The surface this binder covers on UPF0235 protein SAMN02745220_01382, from Desulfocapsaceae, spans two helices, neighbouring strands and loops, and the C-terminal tail. It offers hydrophobic side chains, backbone groups available for hydrogen bonding and several charges. The binder is a nanobody, and both chains are numbered sequentially, without an antibody numbering scheme. All structures and binding effects here are computed, and none is measured in a laboratory.

Target sequence: MSYLAINRDGSLLIRVYVQPKASRNSIIGIHDDALKIAVTSPPVDGKANQAVAGYLAKVLGVAKRDINLSSGQTSRRKVFQVSGKTMEEVHGLIESILAD

Starting nanobody: QVQLQESGGGLVQAGGSLRLSCAASGRTSSINAMGWFRKAPGKEREFVAAIKARGGSTYYADSVKGRFAFSRDNAKNTVYLQMNSLKPEDTAVYYCVAYALLRDSSGQRAVSDYWGQGTQVTVSS

Backbone model:
């Protein structure tokens, strides 16, 4: 709930906190109302954004084109728009994966 | 660090049943959850079901609820997906996934995904 929101236009948003240069892509947990995600990409412009979008698409089972950066292009705190899944679907899936 | 072996796929008539198995090896004590995804030609890989290692609670995609049952045999580090009332639209390669809680090089614990090679399920009309 905290990392998911519905925009005024009805689109689903996911808040992410990004840790780049990790040894592997992974989900760390919840960090200040964001889903904390580690990615292997270096912290160079665009690459971390692409790596996070690709990893989210893999985790959620959607196309990469269904995950679009909405804000935070140069920030560790990013918001992505998710197409093709409801809030309930995304929440249930992520919660089934999270530790504890 | 986790290896997965799927089995049980095959050809079945619509309305029939199949049981998929996924055996885990390697660092199996680190597994936090297991799941199934499927990939049909021309479609994106989609979530099917997940099961927690602790408590065994299950979560299903709406398209399979009531028809598929996910279970775990902890003694064998194996999970099963019982697929009943199969439809042609269930035709796909089914991938087992394990979500393992492991420490990274900085000592931080994180959930990483490990995938099997897939097993083909074909449902003919």
């Amino acid at each position: 709930m905290s990392y998911l929101a519905i925009n005024r236009d009805g689109s689903l948003l996911i808040r992410v906190y990004v840790q780049p240069k990790a040894s592997r892509n992974s989900i760390i947990g919840i960090h200040d109302d964001a889903l904390k995600i580690a990615v292997t990409s270096p912290p160079v412009d665009g690459k971390a954004n692409q790596a996070v979008a690709g990893y989210l698409a893999k985790v959620l089972g959607v196309a990469k084109r269904d995950i679009n950066l909405s804000s935070g292009q140069t920030s560790r705190r990013k918001v992505f728009q998710v197409s093709g899944k409801t809030m309930e679907e995304v929440h249930g899936l992520i919660e089934s994966i999270l530790a504890d | 660090q986790v290896q997965l072996q799927e089995s049980g796929g095959g050809l079945v008539q619509a309305g029939g049943s199949l049981r998929l198995s996924c055996a885990a090896s390697g660092r199996t004590s680190s597994i936090n959850a297991m799941g199934w995804f499927r990939k049909a030609p021309g479609k994106e890989r989609e979530f099917v079901a997940a099961i927690k290692a602790r408590g065994g609670s299950t979560y299903y995609a709406d398209s399979v609820k009531g028809r598929f049952a996910f279970s775990r045999d902890n003694a064998k580090n194996t999970v099963y997906l019982q697929m009943n009332s199969l439809k042609p639209e269930d035709t796909a390669v089914y991938y087992c996934v394990a979500y393992a809680l492991l420490r990274d090089s900085s000592g931080q614990r994180a959930v990483s995904d490990y995938w099997g090679q897939g097993t083909q399920v074909t449902v003919s009309s």

In the starting model, the binder's CDR3 reaches from target R24 and the I27 strand to Y55, K58 and I97. CDR1 and CDR2 meet the last helix and tail, while framework residues cover target K58, V59, G61, V62, A63 and L93. Mutations are always in the binder. Each variant is built on and compared with the template, the best design so far.

Problem: Should Y99->I with S112->Q go into the affinity-maturation round?

Solution: No; the pair is predicted to undermine binding severely. In the template's CDR3, Y99 rests against target I97 and S112 hydrogen-bonds to target R24. The variant trades a ring for a smaller branched chain and lengthens a short polar one. It has no reliable placement on the target, and the mutations cannot be judged separately.

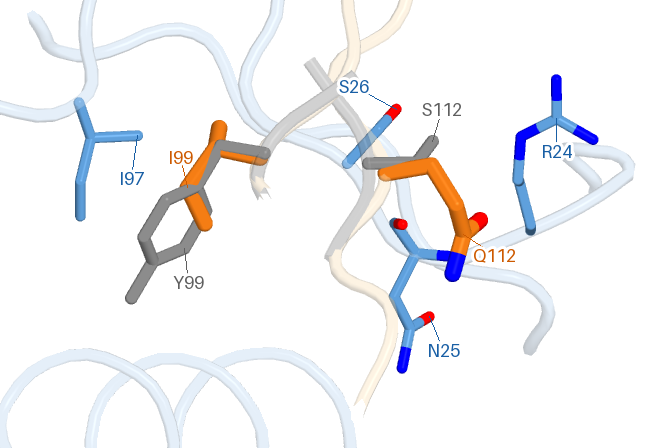
Y99->I and S112->Q overlaid on the template's pose near target R24 and I97, with old side chains gray, new ones orange and target residues blue. Throughout, dashed lines are the polar contacts of just the one model drawn; only those that persist from model to model count as bonds in the text.

Problem: In the computational model, do Y59->R and V111->L tighten or loosen the complex?

Solution: They loosen it greatly. Y59 in CDR2 lies on target G92 and L93, and V111 in CDR3 pairs backbone to backbone with target I27. Arginine may suit that uncharged patch poorly, or leucine may disturb the pairing, but no dependable pose emerges to show which.

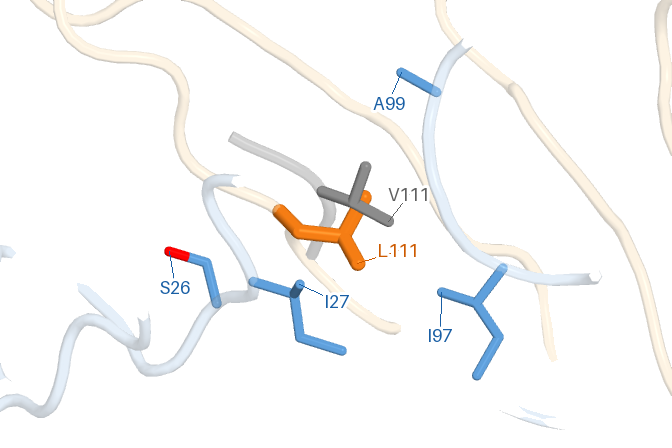
V111->L overlaid on the template's pose beside target S26, I27, I97 and A99.

Problem: For predicted binding, is the Y99->N, L102->Y variant an upgrade or a downgrade?

Solution: A steep downgrade, with no trustworthy pose. L102 in CDR3 has no steady contact to lose, whereas asparagine replaces the ring on target I97 with a small polar amide. That makes position 99 the likelier cause, though not a proven one.

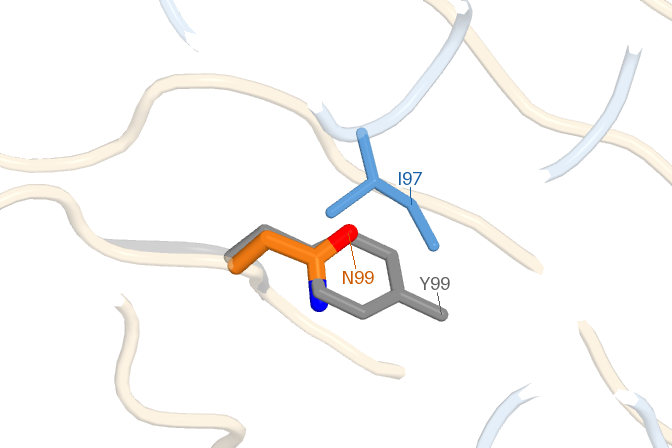
Y99->N overlaid on the template's pose beside target I97.

Problem: Do Y59->F and Y99->R weaken or strengthen the binder's grip?

Solution: They weaken the predicted grip sharply. Phenylalanine keeps the ring that covers target G92 and L93, dropping only a hydroxyl, while arginine would bring a charge to hydrophobic target I97. The latter looks harsher, but the complex is too uncertain to assign blame.

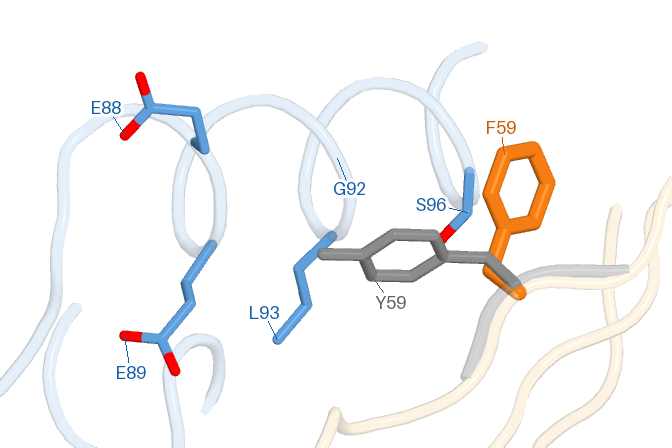
Y59->F overlaid on the template's pose near target E89, G92 and L93.

Problem: Should L102->F with S112->T go forward for maturation?

Solution: Yes; the pair is predicted to boost binding. Where leucine has no lasting contact, F102 lies against target R24 and S26. T112 gives up serine's hydrogen bond to R24, packs against it instead and bonds to the target's N25 backbone. Binder Y114 now hydrogen-bonds to R24. An aromatic face suits arginine, and threonine offers both a methyl and a hydroxyl, so either may help. Both enter the template.

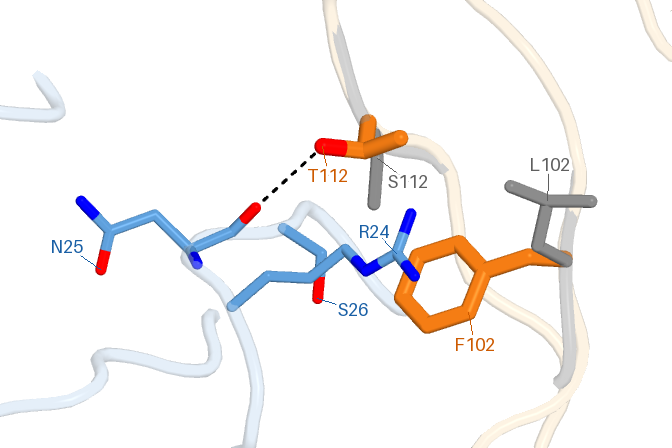
L102->F and S112->T with target R24, N25 and S26.

Problem: In the model, does Y99->I alone tighten or loosen the complex?

Solution: It loosens it drastically, leaving no credible pose. This mutation is isolated, so hydrophobicity alone is evidently not enough against target I97. The breadth or flatness of the tyrosine ring probably matters.

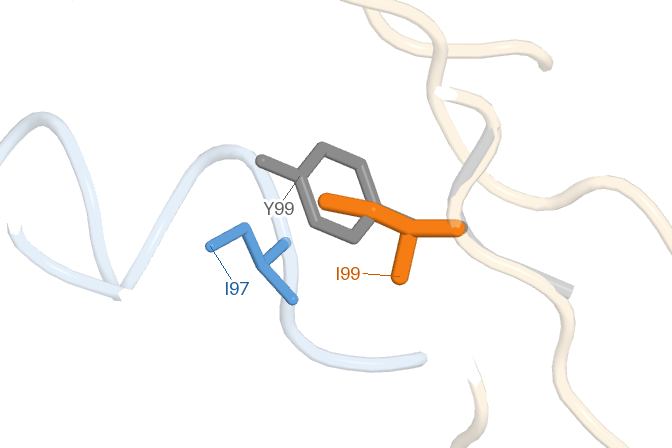
Y99->I overlaid on the template's pose next to target I97.

Problem: Is the A50->H variant an upgrade or a downgrade?

Solution: A major predicted downgrade. A50 in CDR2 only grazes target S96. With histidine, the binder adopts a different pose in which H50 merely brushes target G92 and E95. The original arrangement may lack room for a ring here.

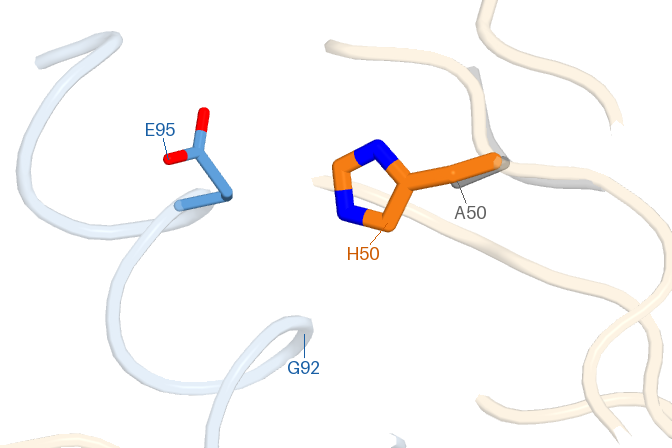
A50->H near target G92 and E95, with the template overlaid on the new pose.

Problem: Do K52->L and Q108->S weaken or strengthen the hold on the target?

Solution: They weaken it greatly in the prediction. K52 in CDR2 hydrogen-bonds to the target's E95 and L98 backbone, lies along S96 and forms a salt bridge with D100. Q108 in CDR3 bonds to target Q19 and K36 and rests on I28. In the variant's different pose, L52 touches target G92 and S108 touches target Y55. Leucine's side chain cannot hydrogen-bond and serine has little reach, so both may contribute.

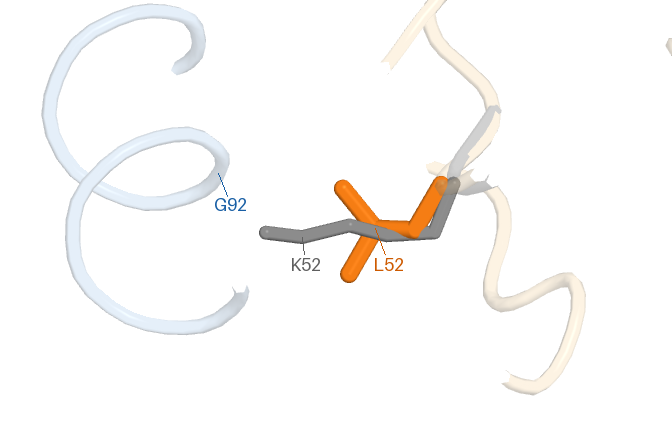
K52->L near target G92, with the template overlaid on the new pose.

Problem: Should N32->Y go into the affinity-maturation round?

Solution: No; it is expected to damage binding badly. N32 in CDR1 hydrogen-bonds to the target's I97 and L98 backbone, where the helix ends. A compact amide suits such exposed backbone groups, and tyrosine is probably too bulky to replace it. The model finds no convincing placement.

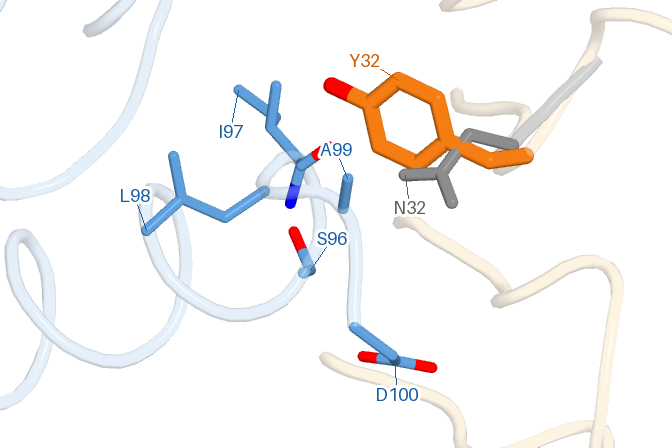
N32->Y overlaid on the template's pose near target I97, L98 and A99.

Problem: In the model, do Y99->T and D113->A tighten or loosen the complex?

Solution: They loosen it severely, and the pose is unresolved. D113 in CDR3 hydrogen-bonds to target Y55 and forms a salt bridge with target K58, and alanine can do neither. Threonine also removes the ring from target I97, so either loss could be responsible.

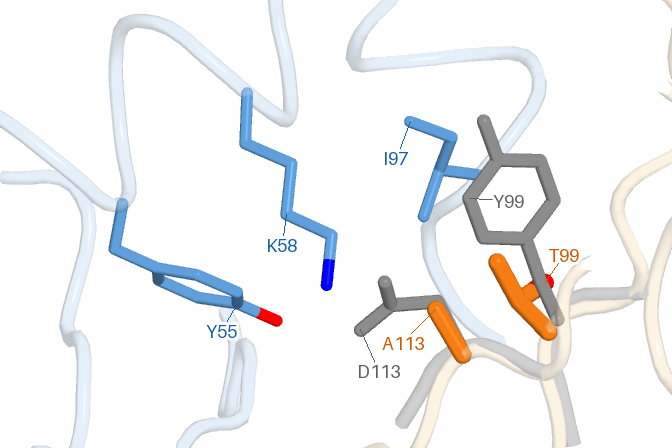
Y99->T and D113->A overlaid on the template's pose near target Y55, K58 and I97.

Problem: Is the K52->R, F102->D variant an upgrade or a downgrade?

Solution: A large downgrade in computed binding. R52 keeps only lysine's bond to the target's E95 backbone. D102 finds no stable partner, although it might seem a match for target R24. The pose shifts, costing binder N32 its bond to target L98, binder Y59 its bond to target E89 and binder F37 its contact with target G61. Complementary charge apparently cannot make up for the altered shapes in this pair.

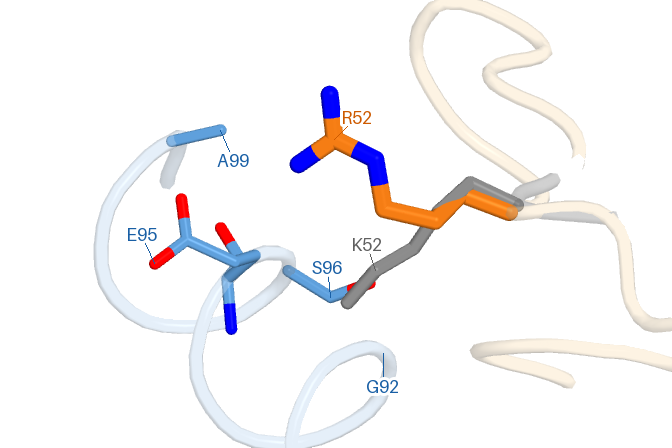
K52->R near target E95, S96 and A99, with the template overlaid on the new pose.

Problem: Do Y99->L and D113->Y weaken or strengthen the grip?

Solution: They weaken the modelled grip drastically. Leucine offers target I97 no aromatic face, and tyrosine replaces the compact acid serving target Y55 and K58 with a bulky neutral group. Without a reliable pose, their shares remain unknown.

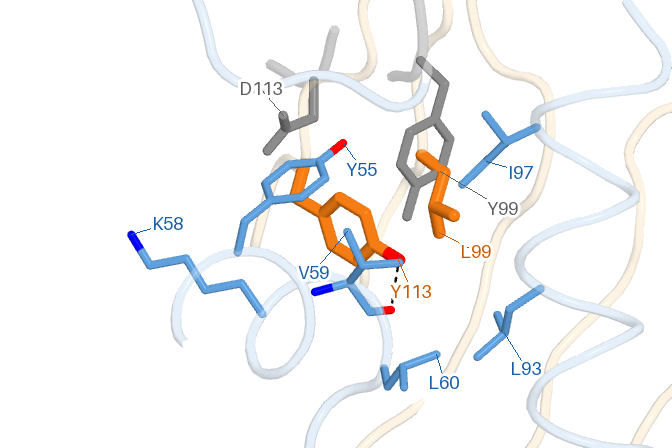
Y99->L and D113->Y with target Y55, K58 and I97.

Problem: Should F102->H with T112->Q go forward for maturation?

Solution: No; the pair is predicted to reduce binding. Both new residues still touch target R24, but H102 loses target S26 and Q112 loses the bond to the target's N25 backbone. A smaller, more polar ring and a longer amide seem to fit this loop less closely.

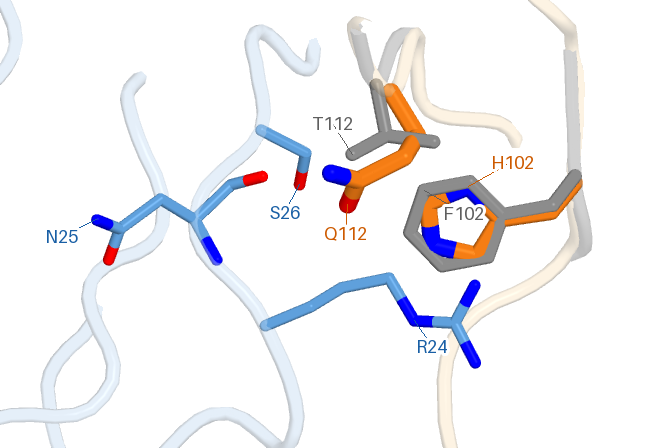
F102->H and T112->Q with target R24, N25 and S26.

Problem: In the model, do K52->I and A110->W tighten or loosen the complex?

Solution: They loosen it greatly. I52 touches target G92 and S96 but makes none of lysine's polar bonds. A110 in CDR3 sits on target I28, whereas W110 meets target K58 in a shifted pose. Binder R103 and R109 gain salt bridges to target D100, but binder N32 loses its backbone bonds and F37 leaves target G61. The new charge pairs apparently do not repay those losses.

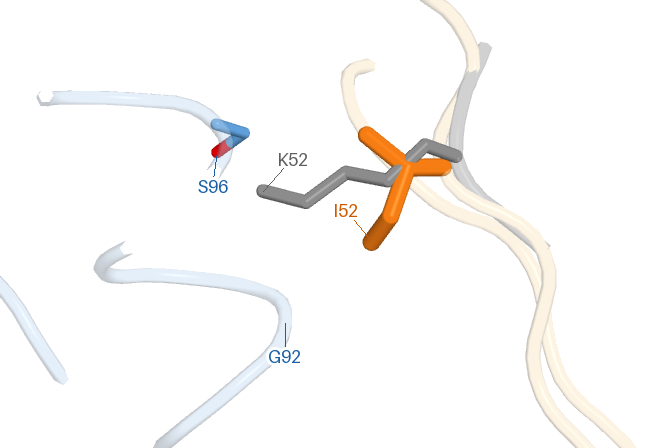
K52->I near target G92 and S96, with the template overlaid on the new pose.

Problem: Is the A50->G, F102->H variant an upgrade or a downgrade?

Solution: A severe predicted downgrade, with no settled pose. Glycine removes a methyl that scarcely reaches target S96 and may make CDR2 more flexible. Histidine changes the ring on target R24 and S26. The contacts do not explain so large a drop.

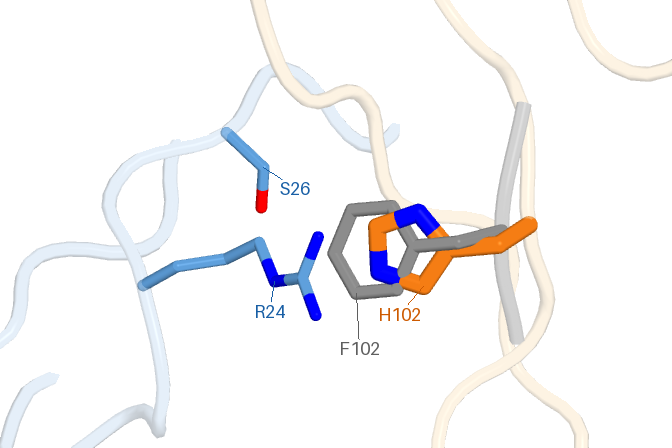
F102->H overlaid on the template's pose beside target R24 and S26.

Problem: Do Y59->F and Y99->M weaken or strengthen the hold on the target?

Solution: They sharply weaken the predicted hold. In the current template, Y59 also hydrogen-bonds to the target's E88 and E89 backbone, presumably through the hydroxyl that phenylalanine lacks. Methionine puts a flexible chain in place of the ring on target I97. No dependable complex separates these effects.

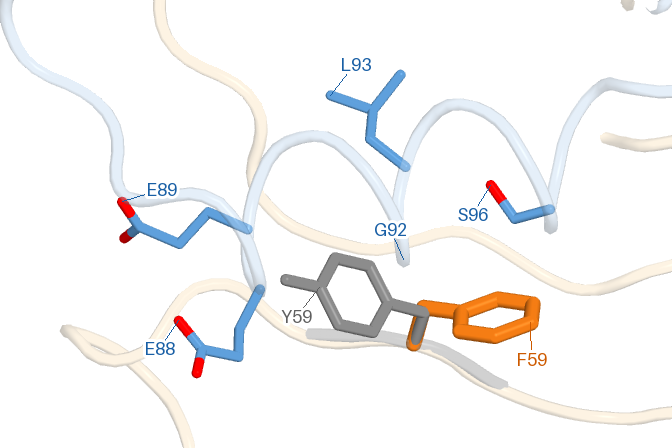
Y59->F overlaid on the template's pose near target E88, E89, G92 and L93.

Problem: Should F102->M go into the affinity-maturation round?

Solution: No; it is expected to undermine binding heavily. M102 holds neither target R24 nor S26. Binder V111 gains contact with target I97, but binder K52 loses its bond to target L98, and binder Y59 loses its bond to target E89 and its contact with L93. This isolated mutation suggests that the phenyl ring helps seat the wider interface.

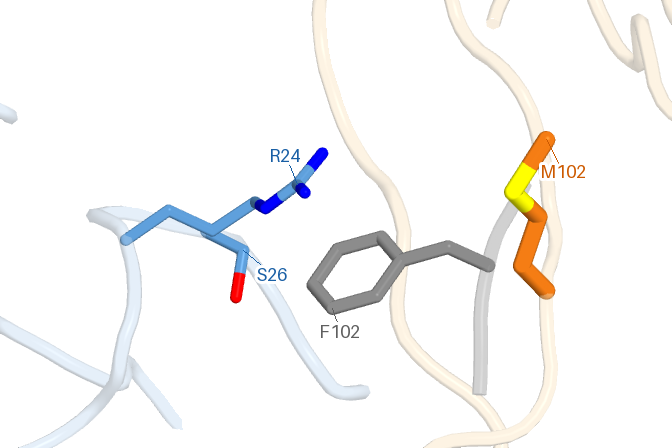
F102->M with target R24 and S26.

Problem: In the model, do Y99->R and V111->I tighten or loosen the complex?

Solution: They loosen it markedly, giving no trustworthy pose. Isoleucine keeps valine's branching and could in principle preserve the backbone pairing with target I27. Arginine beside target I97 is the stronger suspect, though neither is tested alone.

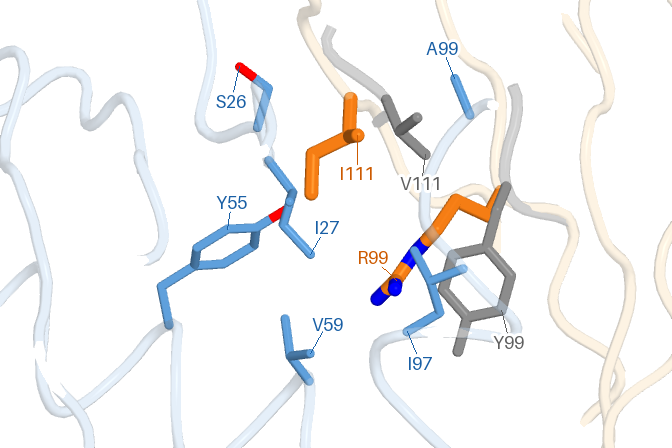
Y99->R and V111->I overlaid on the template's pose near target I27, V59 and I97.

Problem: Is the Y99->W variant an upgrade or a downgrade?

Solution: A predicted upgrade. W99 still rests on target I97, and binder V111 now packs against target I27 as well as pairing with its backbone. The broader aromatic face probably fills this site better and may help position CDR3. That fits the losses in every variant with a non-aromatic residue here. W99 enters the template.

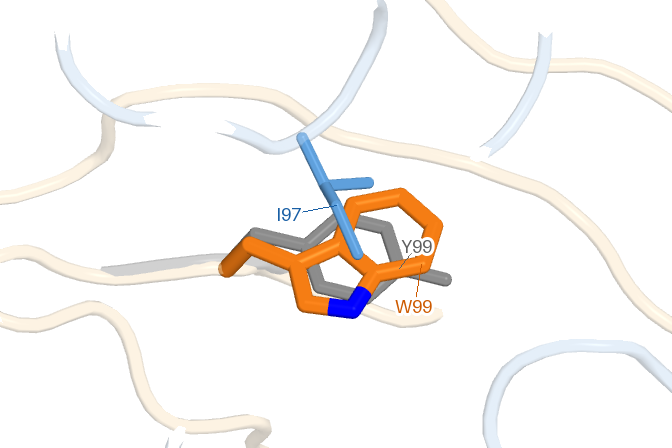
Y99->W with target I97.

The best design overall carries Y99->W, L102->F and S112->T. It is predicted to bind far better than the starting nanobody, and its interface is modelled with confidence.

Final nanobody: QVQLQESGGGLVQAGGSLRLSCAASGRTSSINAMGWFRKAPGKEREFVAAIKARGGSTYYADSVKGRFAFSRDNAKNTVYLQMNSLKPEDTAVYYCVAWALFRDSSGQRAVTDYWGQGTQVTVSS

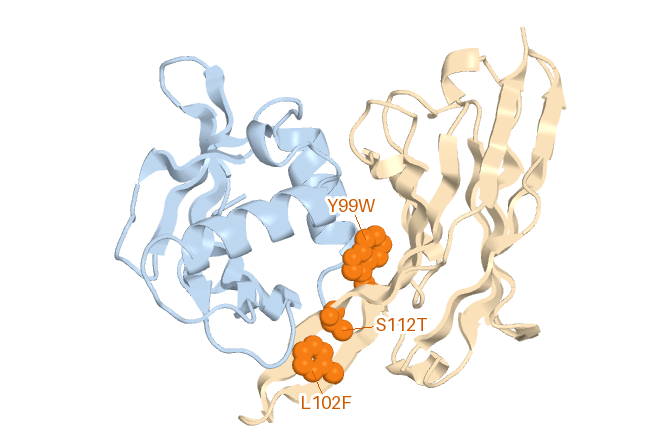
The final complex, with the target pale blue, the binder pale orange and side chains that differ from the start as orange spheres.

For this target, the predictions favor aromatic rings at two CDR3 positions: tryptophan at 99 against target I97, and phenylalanine at 102 against target R24 and S26. Threonine at 112 suits the same target loop, though its benefit is seen only together with F102.

They also favor keeping the binder's polar anchors: N32 and K52 for the target backbone at the end of the last helix, Y59 for E89, G92 and L93, Q108 for Q19 and K36, and D113 for Y55 and K58. Small A50 and A110 and the backbone-pairing V111 are best retained, although most of this evidence comes from paired mutations. Framework F37, E44, R45, F47 and W115 add contact but remain untested.

The predictions disfavor non-aromatic residues at 99, methionine in place of F102, and bulky rings at 32 or 50. They also warn against trading established backbone hydrogen bonds for extra bulk or new salt bridges.